# Editing a nanobody against an NFACT RNA-binding domain

The starting design is a nanobody that finds no reliable resting place on its target, an NFACT RNA-binding domain-containing protein from Klosneuvirinae. Every structure and binding verdict here is a prediction from modelling, not a measurement.

Target: MVKEDDSYPNNKIKIGENKEENDTLVKSAKDTDIWFHLSNLPSCHVILECDKKNEATKDMIRYCAQLVKQNTKYKNFSKLKVTYTEIRNVRRTSTVGMVILKGKTNDIVI

Starting nanobody: QVQLVESGGGLVQAGGSLRLSCAASGSPLSLHVGGWYRQAPGKQRELVAAIDRYGTTYYADSVKGRFTLSRDNAKNTVYLQMNSLKPEDTAVYYCNVEADETYWGQGTQVTVSS

Numbering is sequential along each chain, with no antibody scheme. Residues belong to the nanobody unless assigned to the target. Each variant is compared with the parent sequence, the best design so far.

## E98Q

Q: Would E98Q help or hurt the predicted interaction?

A: Hurt. This CDR3 edit removes a negative charge while keeping the shape. Neither version docks reliably, so contacts cannot explain the loss.

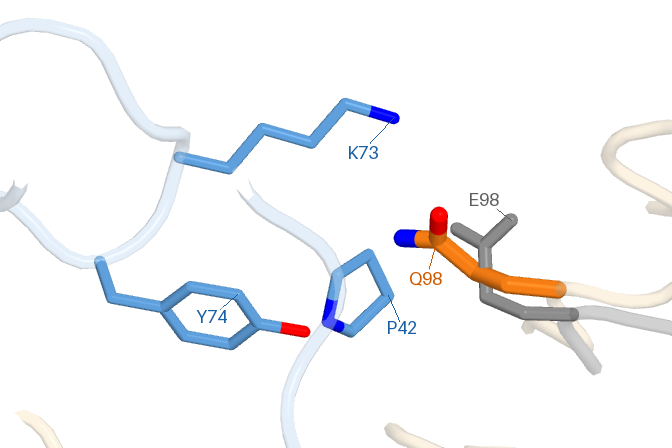
E98Q with target P42, K73 and Y74; in close-ups, old side chains are gray, new ones orange and target residues blue. Throughout, dashed lines are the polar contacts of just the one model drawn; some don't hold up in repeat predictions, and the text doesn't count them.

## V33I

Q: Does modelled binding get worse or better with V33I?

A: Most likely neither. Isoleucine adds a carbon to this hydrophobic CDR1 side chain, but the nanobody's placement remains uncertain.

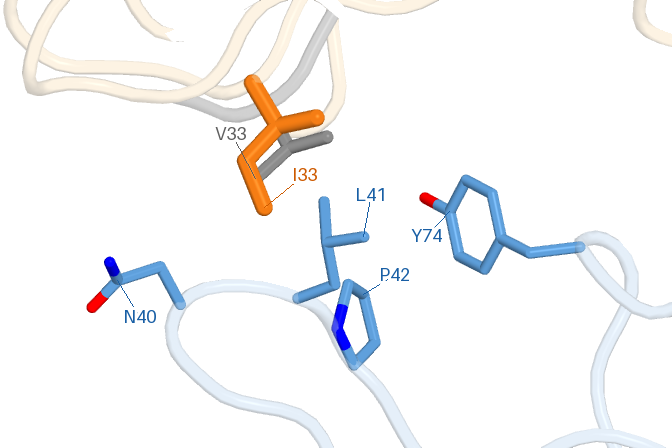
V33I with target N40, L41, P42 and Y74.

## D52F

Q: Up, down or flat: how does D52F affect predicted binding?

A: Down. A bulky ring replaces a small acid in CDR2, with no dependable pose to show why that costs anything.

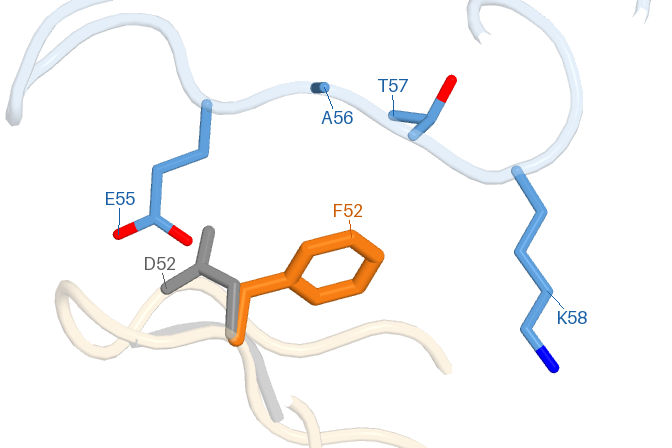
D52F with target E55, A56, T57 and K58, the old binder laid onto the new pose.

## V33I/Y54W/Y58N/E98F

Q: Frankly, is V33I/Y54W/Y58N/E98F bad news for binding?

A: Yes, predicted binding suffers. All three CDRs change and docking stays unresolved, so no single edit can be blamed.

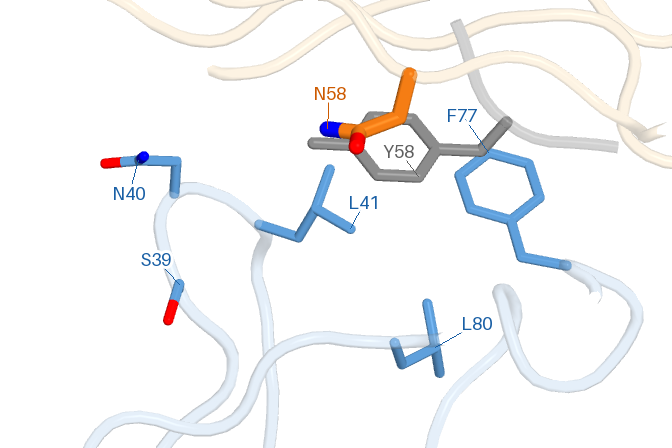
Y58N with target S39, N40, L41, F77 and L80.

## Y54A/Y59V

Q: Would Y54A/Y59V help or hurt in the model?

A: Help. With these CDR2 tyrosines trimmed, a defined pose emerges. A54 rests against target N40, and V59 grazes target F77 and S78. Less bulk may let the loop approach, though neither edit is tested alone. This becomes the parent sequence.

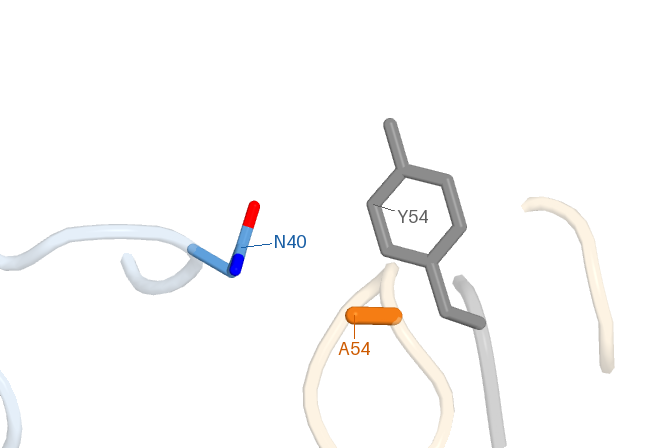
Y54A with target N40.

## V33N/A50R/D52P/Y58M

Q: Is binding expected to get worse or better with V33N/A50R/D52P/Y58M?

A: Far worse, and the pose dissolves. In the parent sequence, V33 meets target L41 and P42, A50 target Y74 and F77, D52 target N40 and L41, and Y58 target L41, F77 and L80. This largely hydrophobic surface plausibly resists polar N33 or long, charged R50, but the edits cannot be separated.

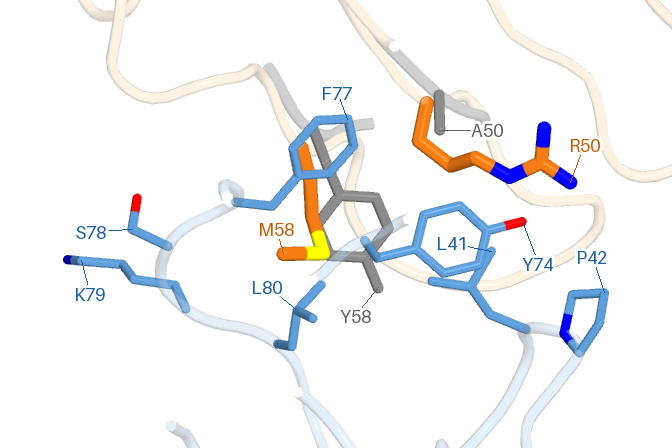
Y58M and A50R with target L41, P42, Y74, F77, S78, K79 and L80, the variant laid onto the earlier pose.

## L29V/G34N/V59Y/D100E

Q: Up, down or flat: where does L29V/G34N/V59Y/D100E take computed binding?

A: Flat. Positions 29, 34 and 100 make no lasting contact, and the restored Y59 only brushes target F77. Y37 and L47 lose target K73, and A50 loses target Y74, at no evident net cost.

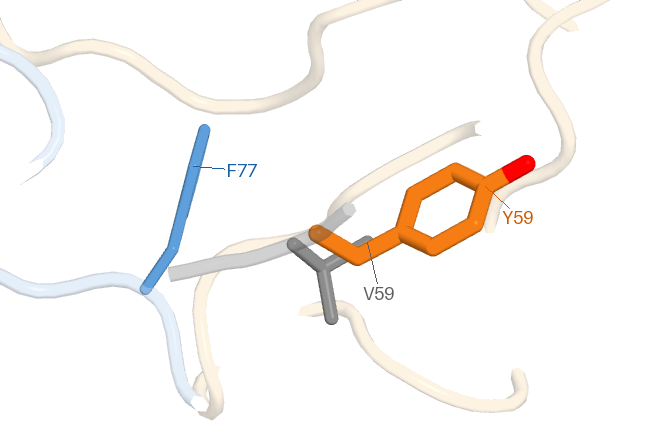
V59Y with target F77.

## Y58H

Q: Is Y58H bad news for predicted binding?

A: No, good news: it rises. The smaller CDR2 ring keeps target F77 and L80 but releases target L41. R53 gains contact with target N40 and D61 with target F77, while A50 eases away from target Y74 and F77. Histidine may let the surfaces settle together better, and it joins the parent sequence.

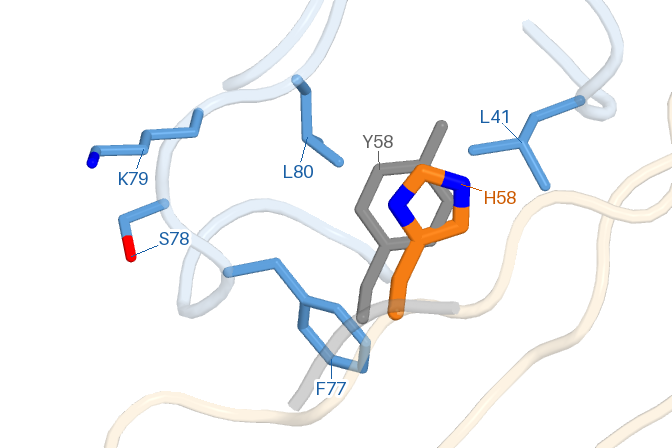
Y58H with target L41, F77, S78, K79 and L80.

## R53E/E98L

Q: Would R53E/E98L help or hurt the modelled interaction?

A: Hurt, badly, leaving no trustworthy pose. R53 in CDR2 lies against target N40, hydrogen-bonded backbone to backbone, and E98 forms a salt bridge with target K73. Leucine cannot make that bridge, though the charge reversal at 53 may also contribute.

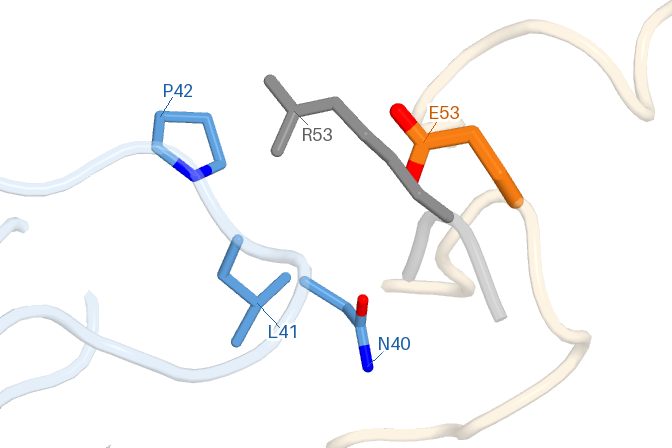
R53E with target N40, L41 and P42, the variant laid onto the earlier pose.

## V33F/D52W/R53T/E98L

Q: Does predicted binding get worse or better with V33F/D52W/R53T/E98L?

A: Much worse, with the placement lost. Large rings replace V33, beside target P42, and D52, beside target N40 and L41. Crowding is plausible, but so is damage from shortening R53 or removing the salt bridge.

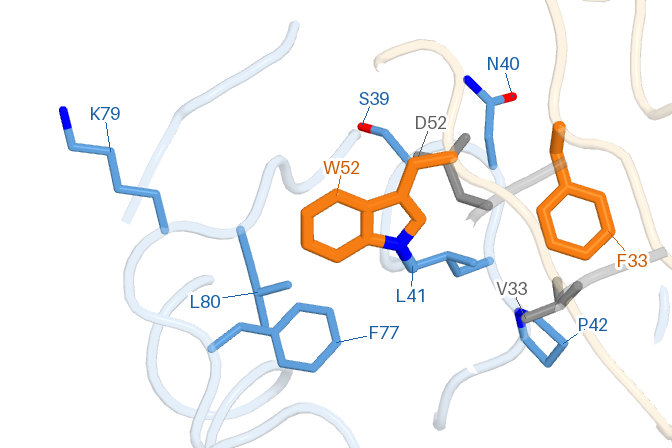
D52W and V33F with target S39, N40, L41, P42, F77, K79 and L80.

## D52H

Q: Up, down or flat: what does the model expect of D52H?

A: Sharply down. Aspartate fits against target N40 and L41, whereas histidine leaves the docking uncertain. Since phenylalanine also hurts, this spot seems to need aspartate's compactness, its charge or both.

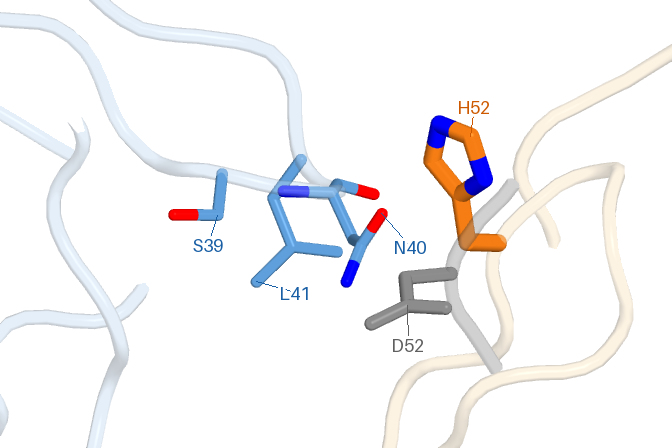
D52H with target S39, N40 and L41.

## R53L

Q: Honestly, is R53L bad news for binding?

A: No, predicted binding improves. Leucine keeps both the backbone hydrogen bond and the packing with target N40, suggesting that arginine's charge is dispensable and a hydrophobic chain serves better. The gain comes despite K64 approaching the like-charged target K79. L53 is carried forward.

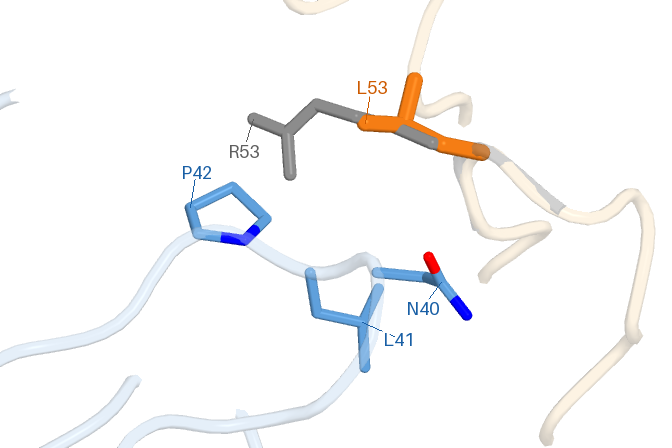
R53L with target N40, L41 and P42.

## G34N

Q: Would G34N help or hurt predicted binding?

A: Neither, really. This CDR1 position engages the target with neither residue. K64 is no longer near target K79, but that brings no clear benefit, and G34 stays.

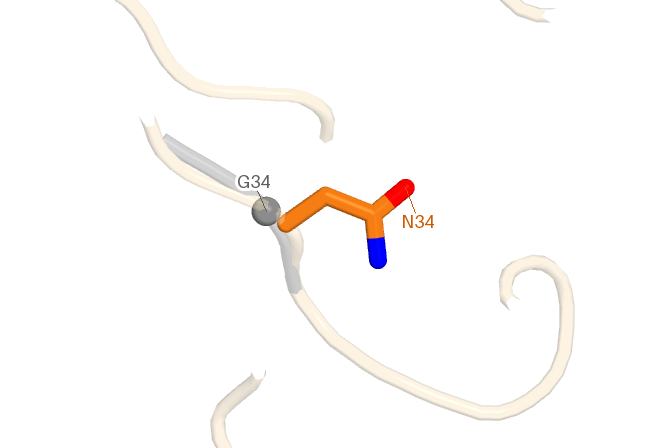
G34N, with no target residue close enough to draw.

## V33T/A50G/H58N/V59F

Q: Is modelled binding worse or better with V33T/A50G/H58N/V59F?

A: Far worse, and no stable placement survives. V33 against target P42 and H58 against target F77 and L80 both give way to side chains less suited to hydrophobic partners. That may be the cause, although positions 50 and 59, both skimming target F77, change too.

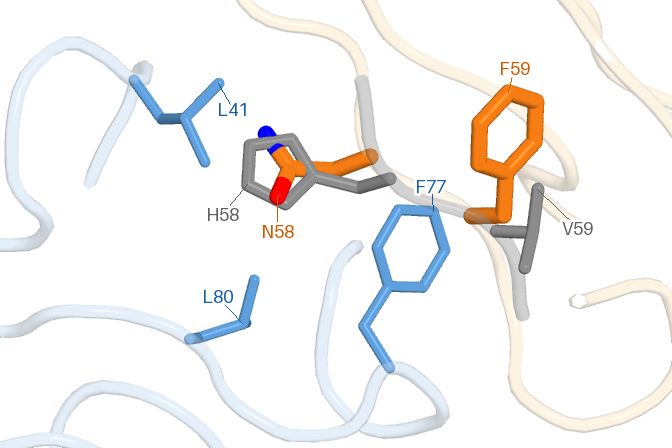
H58N and V59F with target L41, F77 and L80.

## L53A

Q: Up, down or flat: how does L53A move predicted binding?

A: Steeply down. Alanine still touches target N40 and keeps the backbone hydrogen bond, so the contacts do not explain the drop. Leucine's larger side chain may bury more surface or support the loop.

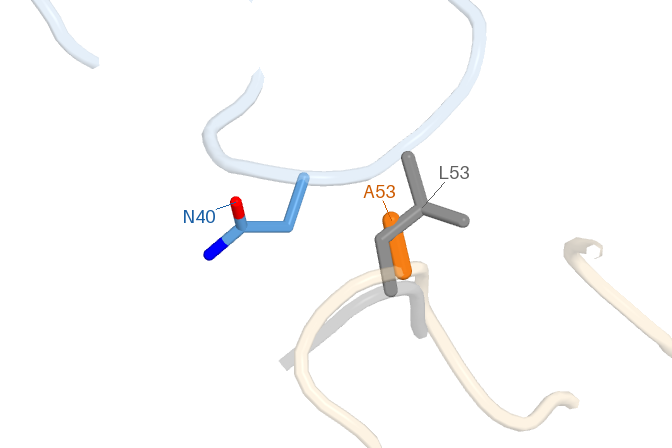
L53A with target N40.

## V33I/G34N/T57P/T102V

Q: Is V33I/G34N/T57P/T102V bad news in the model?

A: No, computed binding rises. I33 reaches target L41 as well as P42, while the other edited positions stay clear of the target. The added hydrophobic contact is a tempting explanation, but V33I alone was neutral in the undocked starting design, and proline might stiffen CDR2. All four edits enter the parent sequence.

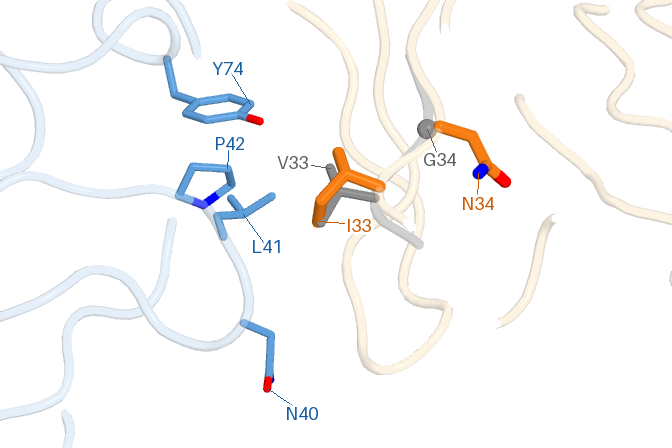
V33I and G34N with target N40, L41, P42 and Y74.

## L29V

Q: Would L29V help or hurt the computed interaction?

A: Neither, really. This CDR1 residue has no persistent partner on the target at either size, which probably explains the indifference.

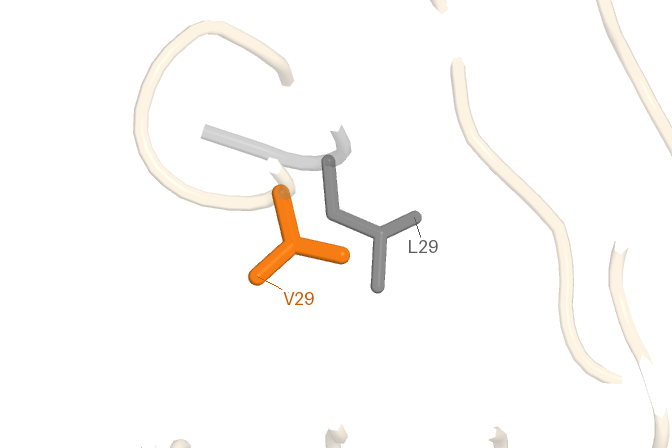
L29V, with no target residue close enough to draw.

## A50D/L53V/A54I/V59Y

Q: Does predicted binding get worse or better with A50D/L53V/A54I/V59Y?

A: Much worse, despite new contacts. D50 presses against target Y74 and hydrogen-bonds to it, H58 reaches target L41, and D61 and K64 add contacts with target S78. I54 still meets target N40 and Y59 still grazes target F77. However, V53 loses target N40 entirely, D52 slips off target L41, and D61 stops packing against target N76. Shortening residue 53 is a suspect, given L53A, as is burying an acid at 50.

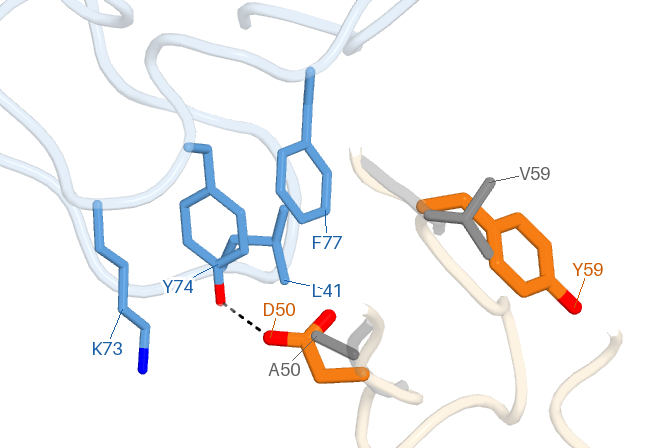
A50D and V59Y with target L41, K73, Y74 and F77.

## What the target wants

The best design carries V33I/G34N/R53L/Y54A/T57P/Y58H/Y59V/T102V. Its predicted binding is far better than the start's, with moderate confidence in the interface.

Final nanobody: QVQLVESGGGLVQAGGSLRLSCAASGSPLSLHINGWYRQAPGKQRELVAAIDLAGTPHVADSVKGRFTLSRDNAKNTVYLQMNSLKPEDTAVYYCNVEADEVYWGQGTQVTVSS

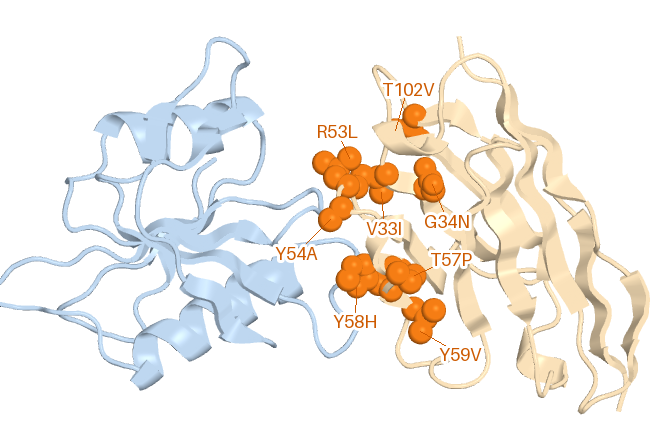
The final complex, target pale blue and binder pale orange, with side chains that differ from the start as orange spheres.

The predictions favor a binder that grips two target loops. Around target N40, L41 and P42, they favor aliphatic I33, compact D52, small A54 and a substantial hydrophobic residue at 53, whose backbone hydrogen-bonds to target N40.

Along the other loop, they favor the modest ring of H58 against target F77 and L80, and acidic E98 paired with target K73. The unedited framework contributes too. Y37 hydrogen-bonds to target K73, L47 covers target K73, Y74 and F77, A60 meets target F77, and D61 hydrogen-bonds to target N76 and S78.

The clearest things to avoid are rings at 52, alanine at 53 and loss of the charge at 98. Polar residues at 33 and charged ones at 50 also look risky, though they appear only alongside other edits.